# Recognizing the strand and helix of a heavy metal transport/detoxification protein

An exposed β-strand beside a helix poses a mixed chemical problem: a partner must satisfy backbone hydrogen-bonding groups, cover nonpolar surface and accommodate nearby charges, all in one pose. Here that site belonged to a heavy metal transport/detoxification protein from Ectothiorhodospiraceae, and the partner was a 92-residue minibinder. All structures were predicted, and every binding outcome was computed from them rather than measured.

Target sequence: METVRIRIEGMSCAHCEASVREALESLPGVERVVSVSAEDDEAAVEGRPDPAMVAQRLEELGFTGMVTDD

Starting binder: HPSSPGSVRVSLEARRRGDQLVAELRLSYRGRRFSMYLFFPIKSEEEERRYRRRIEEVEPELVRVAEEYVRKHGLKEFLRWARRRIKEVVLQ

Co-folded model of the target and the binder:
């Protein structure tokens, strides 16, 4: 199971974490959302989502996402 | 170079995805690689060509400044600036 880490700029509060979690859970290729942390500007998911789709979904919510390629 | 502690390398490329031009900023920092995406809606082939040209024009600026910018202001500030700068150049 592969973990994909995402830096997310613009999360300013705890309820933003819930919105991000829900959005990531809905994306094709995301098996599980491991974490979403506004304090750390980061999220982690398990699966193989399309990085561009991840970034686009986050932008639709008003956030900027950066996917780590490891 | 990806293993060098202070090294920052960037590239900026564009690809069309339906009715959008997608700009991908790839960045290597402290042995990790990141992709940041910008989305530019396009309504014509002329607009697409204009945006691609602007992306090509801004990439050398990003390459020239990345390492020092990150050193002076940090990665987060570089990314925030780069996103703003790319939008400015593309949409001017």
């Amino acid at each position: 199971m592969e973990t994909v880490r995402i830096r997310i700029e613009g999360m300013s509060c705890a309820h933003c974490e819930a919105s991000v979690r829900e959005a990531l859970e809905s994306l094709p290729g995301v098996e599980r959302v491991v974490s979403v942390s506004a304090e750390d500007d980061e999220a982690a998911v398990e699966g193989r989502p399309d990085p561009a789709m991840v970034a686009q979904r986050l932008e639709e919510l008003g956030f900027t996402g950066m996917v780590t390629d490891d | 170079h990806p293993s060098s502690p202070g090294s920052v390398r960037v590239s900026l490329e564009a690809r069309r995805r339906g009715d959008q031009l997608v700009a991908e900023l790839r960045l290597s920092y402290r042995g990790r690689r990141f992709s940041m995406y910008l989305f530019f809606p396009i309504k014509s082939e002329e607009e697409e060509r204009r945006y691609r040209r602007r992306i090509e024009e801004v990439e050398p600026e990003l390459v020239r400044v990345a390492e020092e910018y990150v050193r002076k202001h940090g990665l987060k500030e570089f990314l925030r600036w780069a996103r703003r700068r790319i939008k400015e150049v593309v949409l001017q």

In the starting model, the binder's third strand paired with the target through backbone hydrogen bonds, from Arg33 to target Asp69 and from Ser35 to target Val67. Binder Tyr37 and Phe39 lay against the target helix, while binder Met36 and Leu79 covered target Met66. Binder Gln20 hydrogen-bonded to target Gln56, and binder Arg17, Lys76, Arg80 and Arg83 formed salt bridges. Each variant was built on, and compared with, the best design so far, called the working design.

## R32L, F34L, R80M and R83A

Together, R32L, F34L, R80M and R83A were expected to reduce affinity. Binder Arg32 and Phe34 had only grazed the target strand, but on the binder's second helix, Arg80 had paired with target Glu9, and Arg83 with Glu59 and Thr64. The variant had no reliable pose. Removing two salt bridges may have hurt, although no single substitution could be blamed.

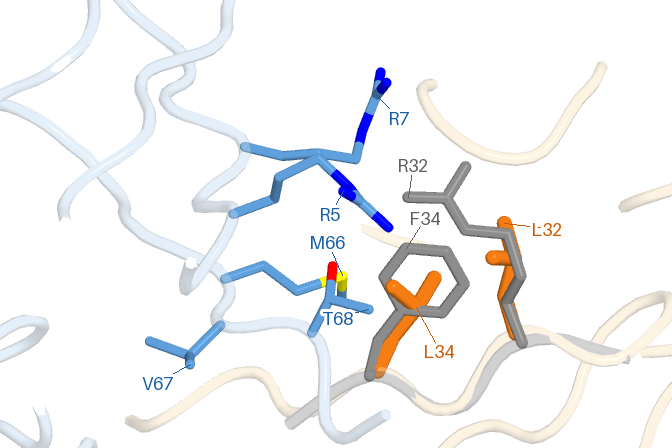
F34L and R32L laid onto the earlier pose near target Arg7, Val67 and Thr68, with old side chains gray, new ones orange and target residues blue. In every panel, a dashed line is a polar contact in that particular model; a bond that most other predictions lack is treated as absent in the text.

## R17Q and F34V

The pair R17Q and F34V was expected to enhance affinity, and entered the working design. On the binder's first strand, Gln17 gave up the salt bridge to target Asp50. On the third, Val34 settled against target Thr68, which phenylalanine had scarcely reached. A β-branched residue suits a strand, but this variant alone could not divide the credit.

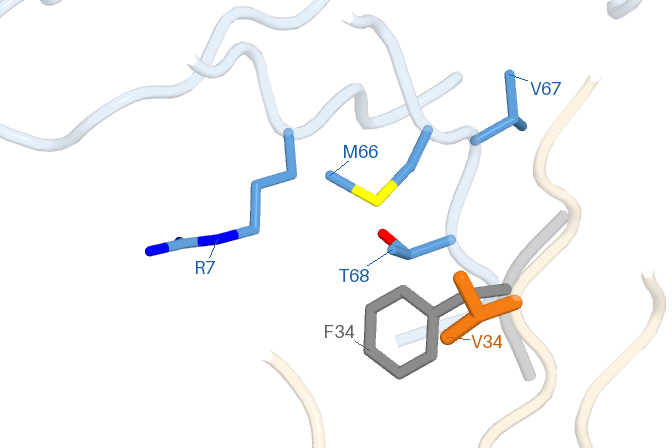
F34V beside target Arg7, Met66, Val67 and Thr68.

## R33Q

R33Q left expected affinity about the same and was not kept. Glutamine lost the salt bridge to target Asp69 but preserved the backbone hydrogen bond, suggesting that the main chain did the useful work here.

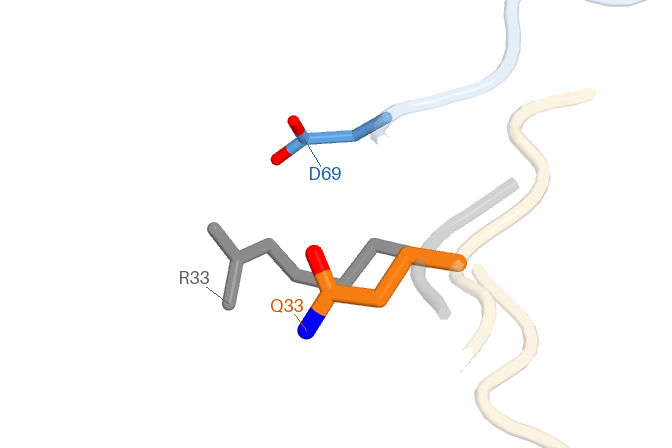
R33Q beside target Asp69.

## Q20F, F39Y, L79N and R83I

A large reduction in affinity was expected from Q20F, F39Y, L79N and R83I combined. Binder Gln20 had hydrogen-bonded to target Gln56, Phe39 had rested on Ala55 and Gln56, Leu79 had covered Met66, and Arg83 had paired with Glu59. Polar contacts received nonpolar side chains and nonpolar contacts received polar groups. No dependable pose emerged, and the individual costs could not be separated.

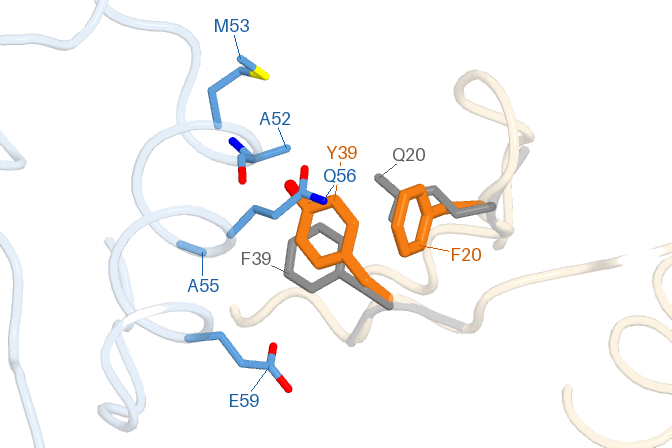
F39Y and Q20F laid onto the earlier pose near target Ala55, Gln56 and Glu59.

## Y37F

Y37F was expected to enhance affinity and was carried forward. Both rings packed against Pro51, Ala52 and Ala55 at the start of the target helix. These small nonpolar side chains offer a hydroxyl no partner, so removing it probably spared the cost of stripping away its water.

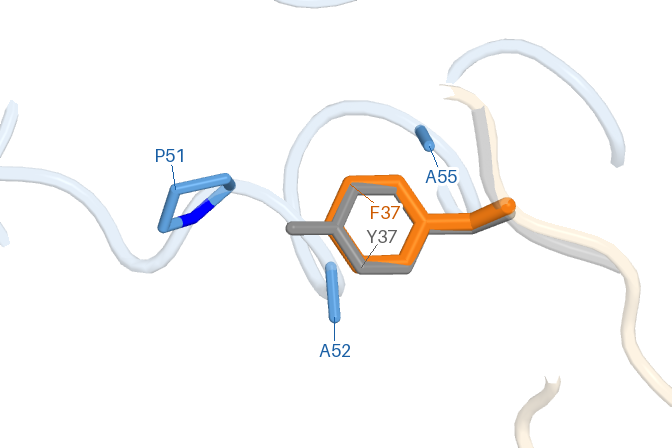
Y37F against target Pro51, Ala52 and Ala55.

## Q17R

The reversal Q17R made little difference to expected affinity, so Gln17 stayed. Arginine restored the salt bridge to target Asp50, but exposed ion pairs compete with water and often yield little. By inference, the earlier gain from R17Q and F34V owed more to Val34.

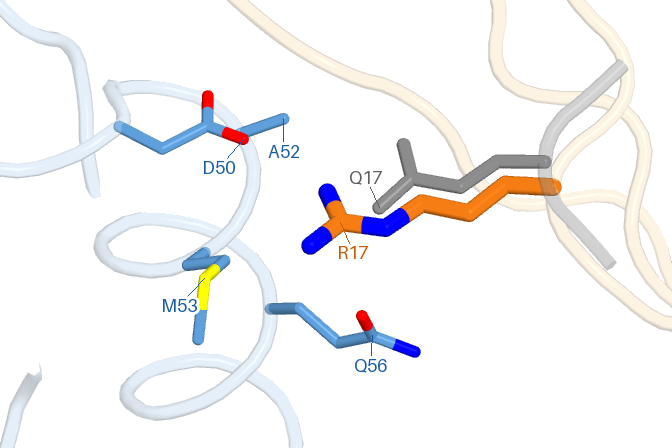
Q17R near target Asp50, Ala52, Met53 and Gln56.

## F37W

F37W was expected to reduce affinity sharply. Phenylalanine had fitted against target Pro51, Ala52 and Ala55, whereas tryptophan left the binder without a convincing pose. The indole was probably too large, and like tyrosine it brought a polar group to a nonpolar patch.

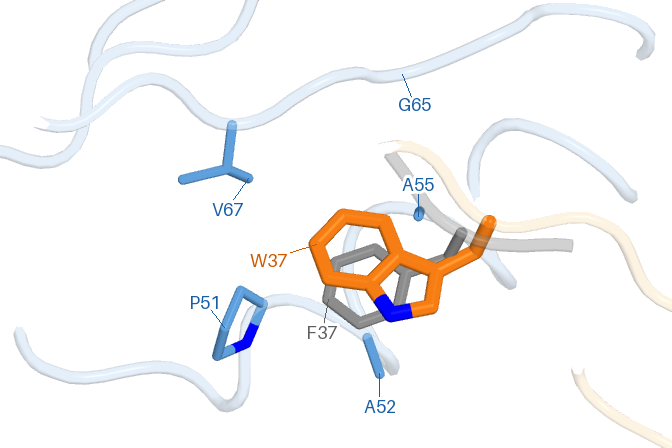
F37W near target Pro51, Ala52, Ala55, Gly65 and Val67.

## F39R

With F39R, expected affinity fell steeply. Binder Phe39 had lain across Ala55, Gln56 and Glu59 of the target helix, and the variant could not be placed with confidence. Although arginine might in principle pair with Glu59, a flexible, charged chain apparently could not replace the flat nonpolar ring.

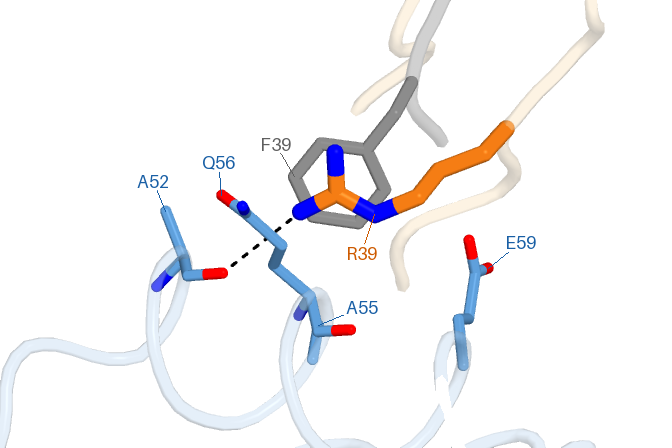
F39R near target Ala55, Gln56 and Glu59.

## R83E

The charge reversal R83E was expected to reduce affinity greatly. Binder Arg83 had formed a salt bridge with target Glu59 and packed against Thr64. No reliable pose remained with glutamate, which plausibly both removed that support and set two negative charges face to face.

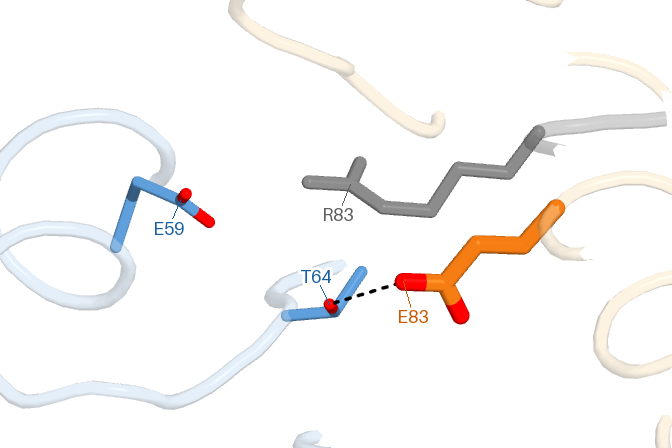
R83E near target Glu59 and Thr64.

## L38V and I42V

Shortening two binder side chains through L38V and I42V was expected to reduce affinity. Neither position, one in the third strand and one in a loop, touched the target consistently before or after, and binder Arg15 even gained a salt bridge to target Asp50. The contacts did not explain the loss; poorer packing within the binder was one possibility.

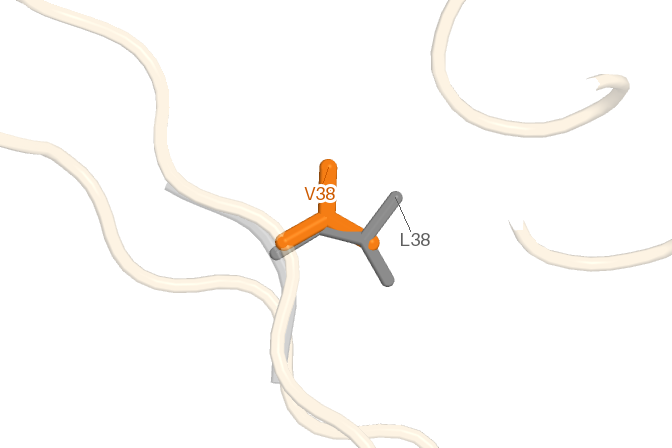
L38V, with no target residue close enough to be drawn.

## S35I

A severe reduction in affinity was expected for S35I. Binder Ser35 had shared a backbone hydrogen bond with target Val67, and the variant had no trustworthy pose. Isoleucine has the same backbone groups, so its bulk was the likelier cause, perhaps holding the paired strands apart.

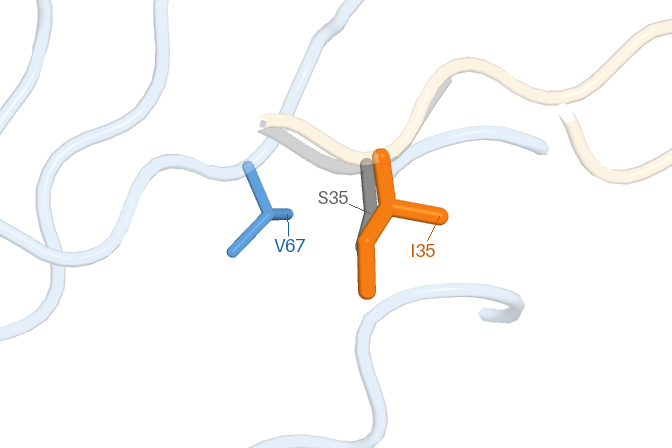
S35I beside target Val67.

## R80V

R80V was expected to reduce affinity. Binder Arg80 had reached from the second helix to form a salt bridge with target Glu9, which valine only brushed. Both reach and charge were lost, and valine's poor suitability for helices may have added to the cost.

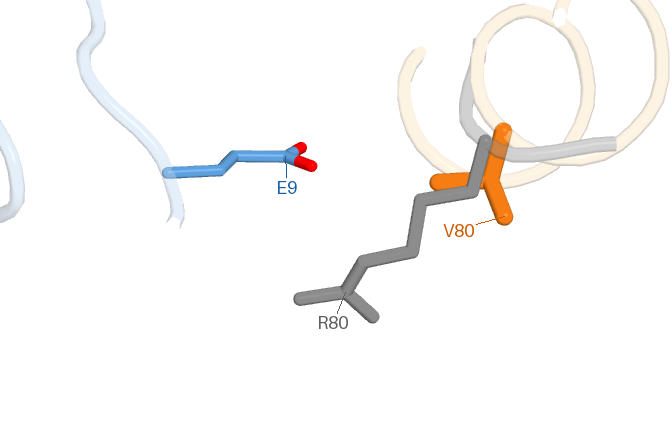
R80V near target Glu9.

## V34W

Enlarging the side chain through V34W was expected to reduce affinity. Tryptophan kept the contact with target Thr68 and added one with Arg7, so touching more of the target was not sufficient. Taken with the earlier replacement of Phe34, this suggested that aromatic rings fitted less well here than a compact, branched group.

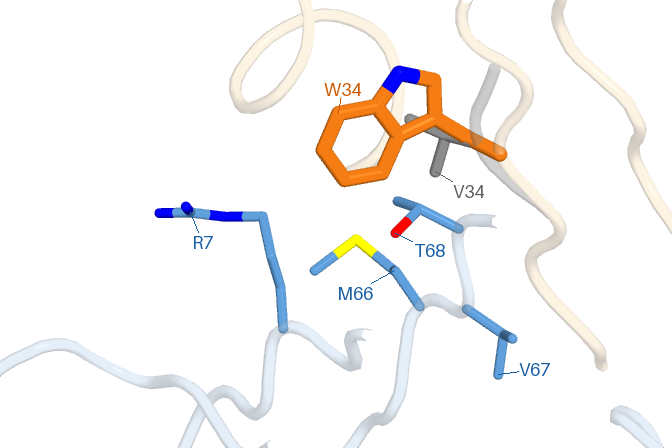
V34W beside target Arg7, Met66, Val67 and Thr68.

## V34I

V34I was expected to enhance affinity and joined the working design. Like valine, isoleucine packed against target Thr68. It retained the β-branching that favors strands, and its additional carbon probably filled the space more closely without the bulk of a ring.

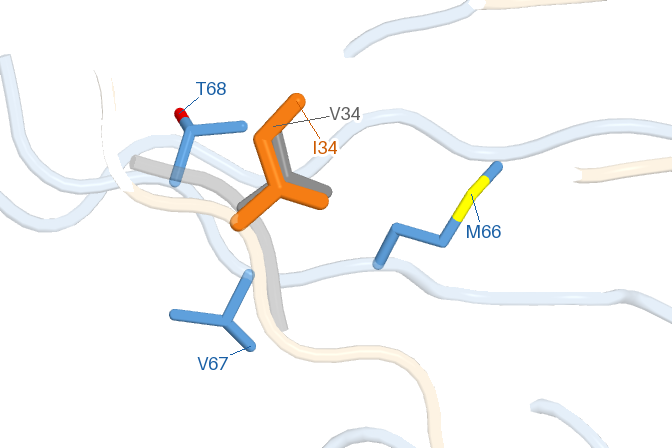
V34I beside target Met66, Val67 and Thr68.

## R15E, Q17R, L27V and R33Q

Introduced together, R15E, Q17R, L27V and R33Q were expected to enhance affinity, and all four were retained. Binder Arg17 regained its salt bridge to target Asp50, while Gln33 kept only the backbone hydrogen bond to Asp69. Binder Glu15 lost arginine's faint contact with target Asp50 and Ala52, and position 27 still made no lasting contact. Q17R and R33Q had each been neutral alone in earlier designs, and the contacts did not reveal the source of the gain.

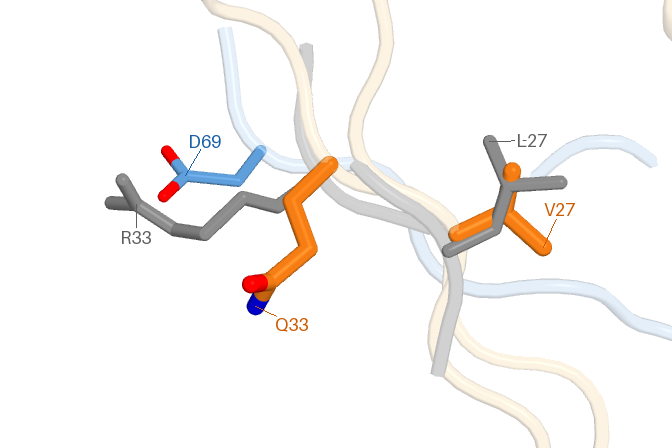
R33Q and L27V, with target Asp69 drawn.

## R83A

On its own, R83A was expected to reduce affinity markedly. Binder Arg83 by then only skimmed target Glu59 and Thr64, and alanine lost even that. Such light contact did not account for so large an effect. Because glutamate had also fared badly, arginine's positive charge may have mattered near this acidic surface even without a steady salt bridge.

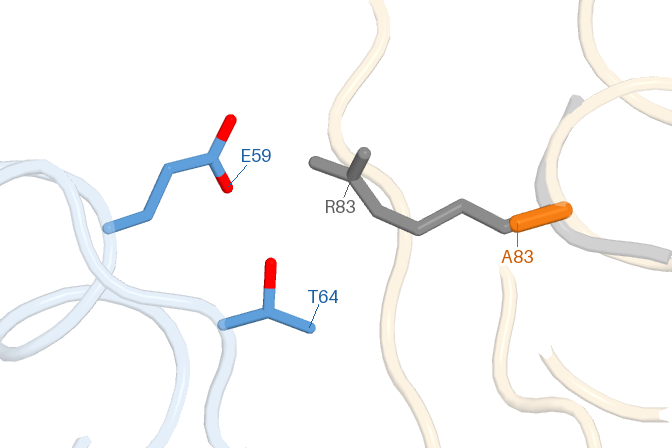
R83A near target Glu59 and Thr64.

## P2N, R32K, Q33R and P60R

Expected affinity was essentially unchanged by P2N, R32K, Q33R and P60R, and none was adopted. Binder Lys32 lost the salt bridge that arginine had made with target Asp70, while Arg33 gained one with Asp69 and kept its backbone hydrogen bond. Binder positions 2 and 60 made no persistent target contact. One ion pair may simply have offset the other, or both may have been worth little.

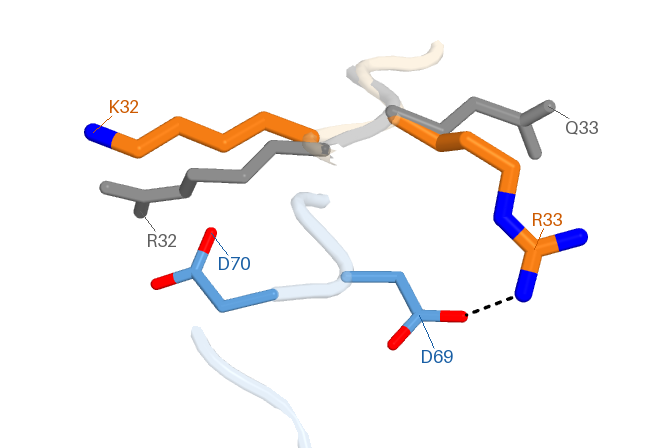
Q33R and R32K near target Asp69 and Asp70.

## F39Y

Tested alone, F39Y was expected to reduce affinity drastically. Phenylalanine had covered target Ala55, Gln56 and Glu59, but with one added hydroxyl no credible pose was found. That group may have been crowded or buried without a partner, echoing the preference for phenylalanine at binder position 37.

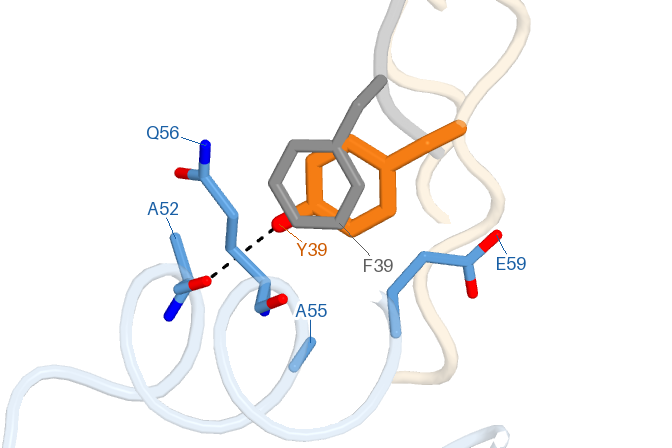
F39Y near target Ala55, Gln56 and Glu59.

## F39W

F39W was expected to bring a large reduction in affinity. Tryptophan still packed against target Ala55, Gln56 and Glu59, and binder Lys76 gained a salt bridge to target Asp41, so the contacts alone did not explain the result. Tryptophan, tyrosine and arginine are all larger and more polar than phenylalanine, suggesting a narrow tolerance at this position.

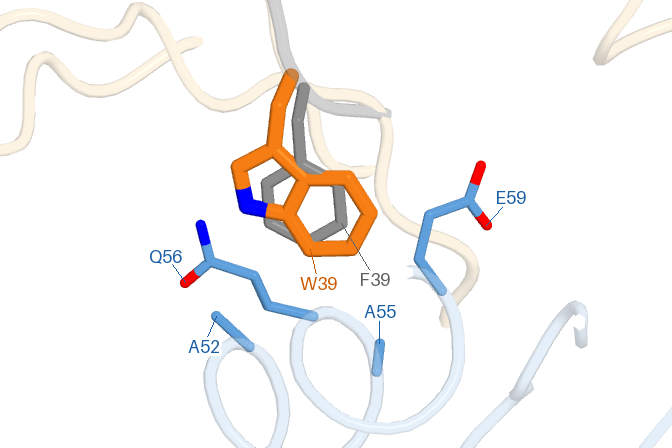
F39W against target Ala55, Gln56 and Glu59.

## The final design

The best design overall was the one produced by R15E, Q17R, L27V and R33Q. It differed from the start by R15E, L27V, R33Q, F34I and Y37F, had a confidently modelled interface, and was expected to have far higher affinity.

Final binder: HPSSPGSVRVSLEAERRGDQLVAELRVSYRGRQISMFLFFPIKSEEEERRYRRRIEEVEPELVRVAEEYVRKHGLKEFLRWARRRIKEVVLQ

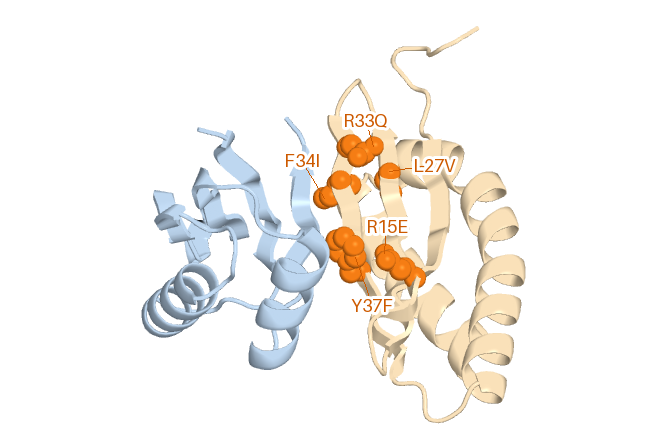
The final complex, with the target pale blue, the binder pale orange and side chains that differ from the start as orange spheres.

## What this target wants from a binder

The predictions favored a binder strand paired with target Val67 and Asp69 through the backbone of positions 35 and 33, with a small serine at 35 and either glutamine or arginine at 33. They favored isoleucine at binder position 34, against target Met66 and Thr68, and phenylalanine at both 37 and 39, along the target helix from Pro51 to Glu59. Binder Met36 and Leu79 on target Met66, and Gln20 on target Gln56, persisted but were never varied alone.

Around this core, the models favored arginine at binder positions 80 and 83, near target Glu9 and Glu59, whereas salt bridges to target Asp50 and Asp69 appeared optional. They argued against tryptophan at binder positions 34, 37 or 39, a ring hydroxyl at 37 or 39, arginine at 39, bulk at 35, and shortening Leu38 and Ile42 together.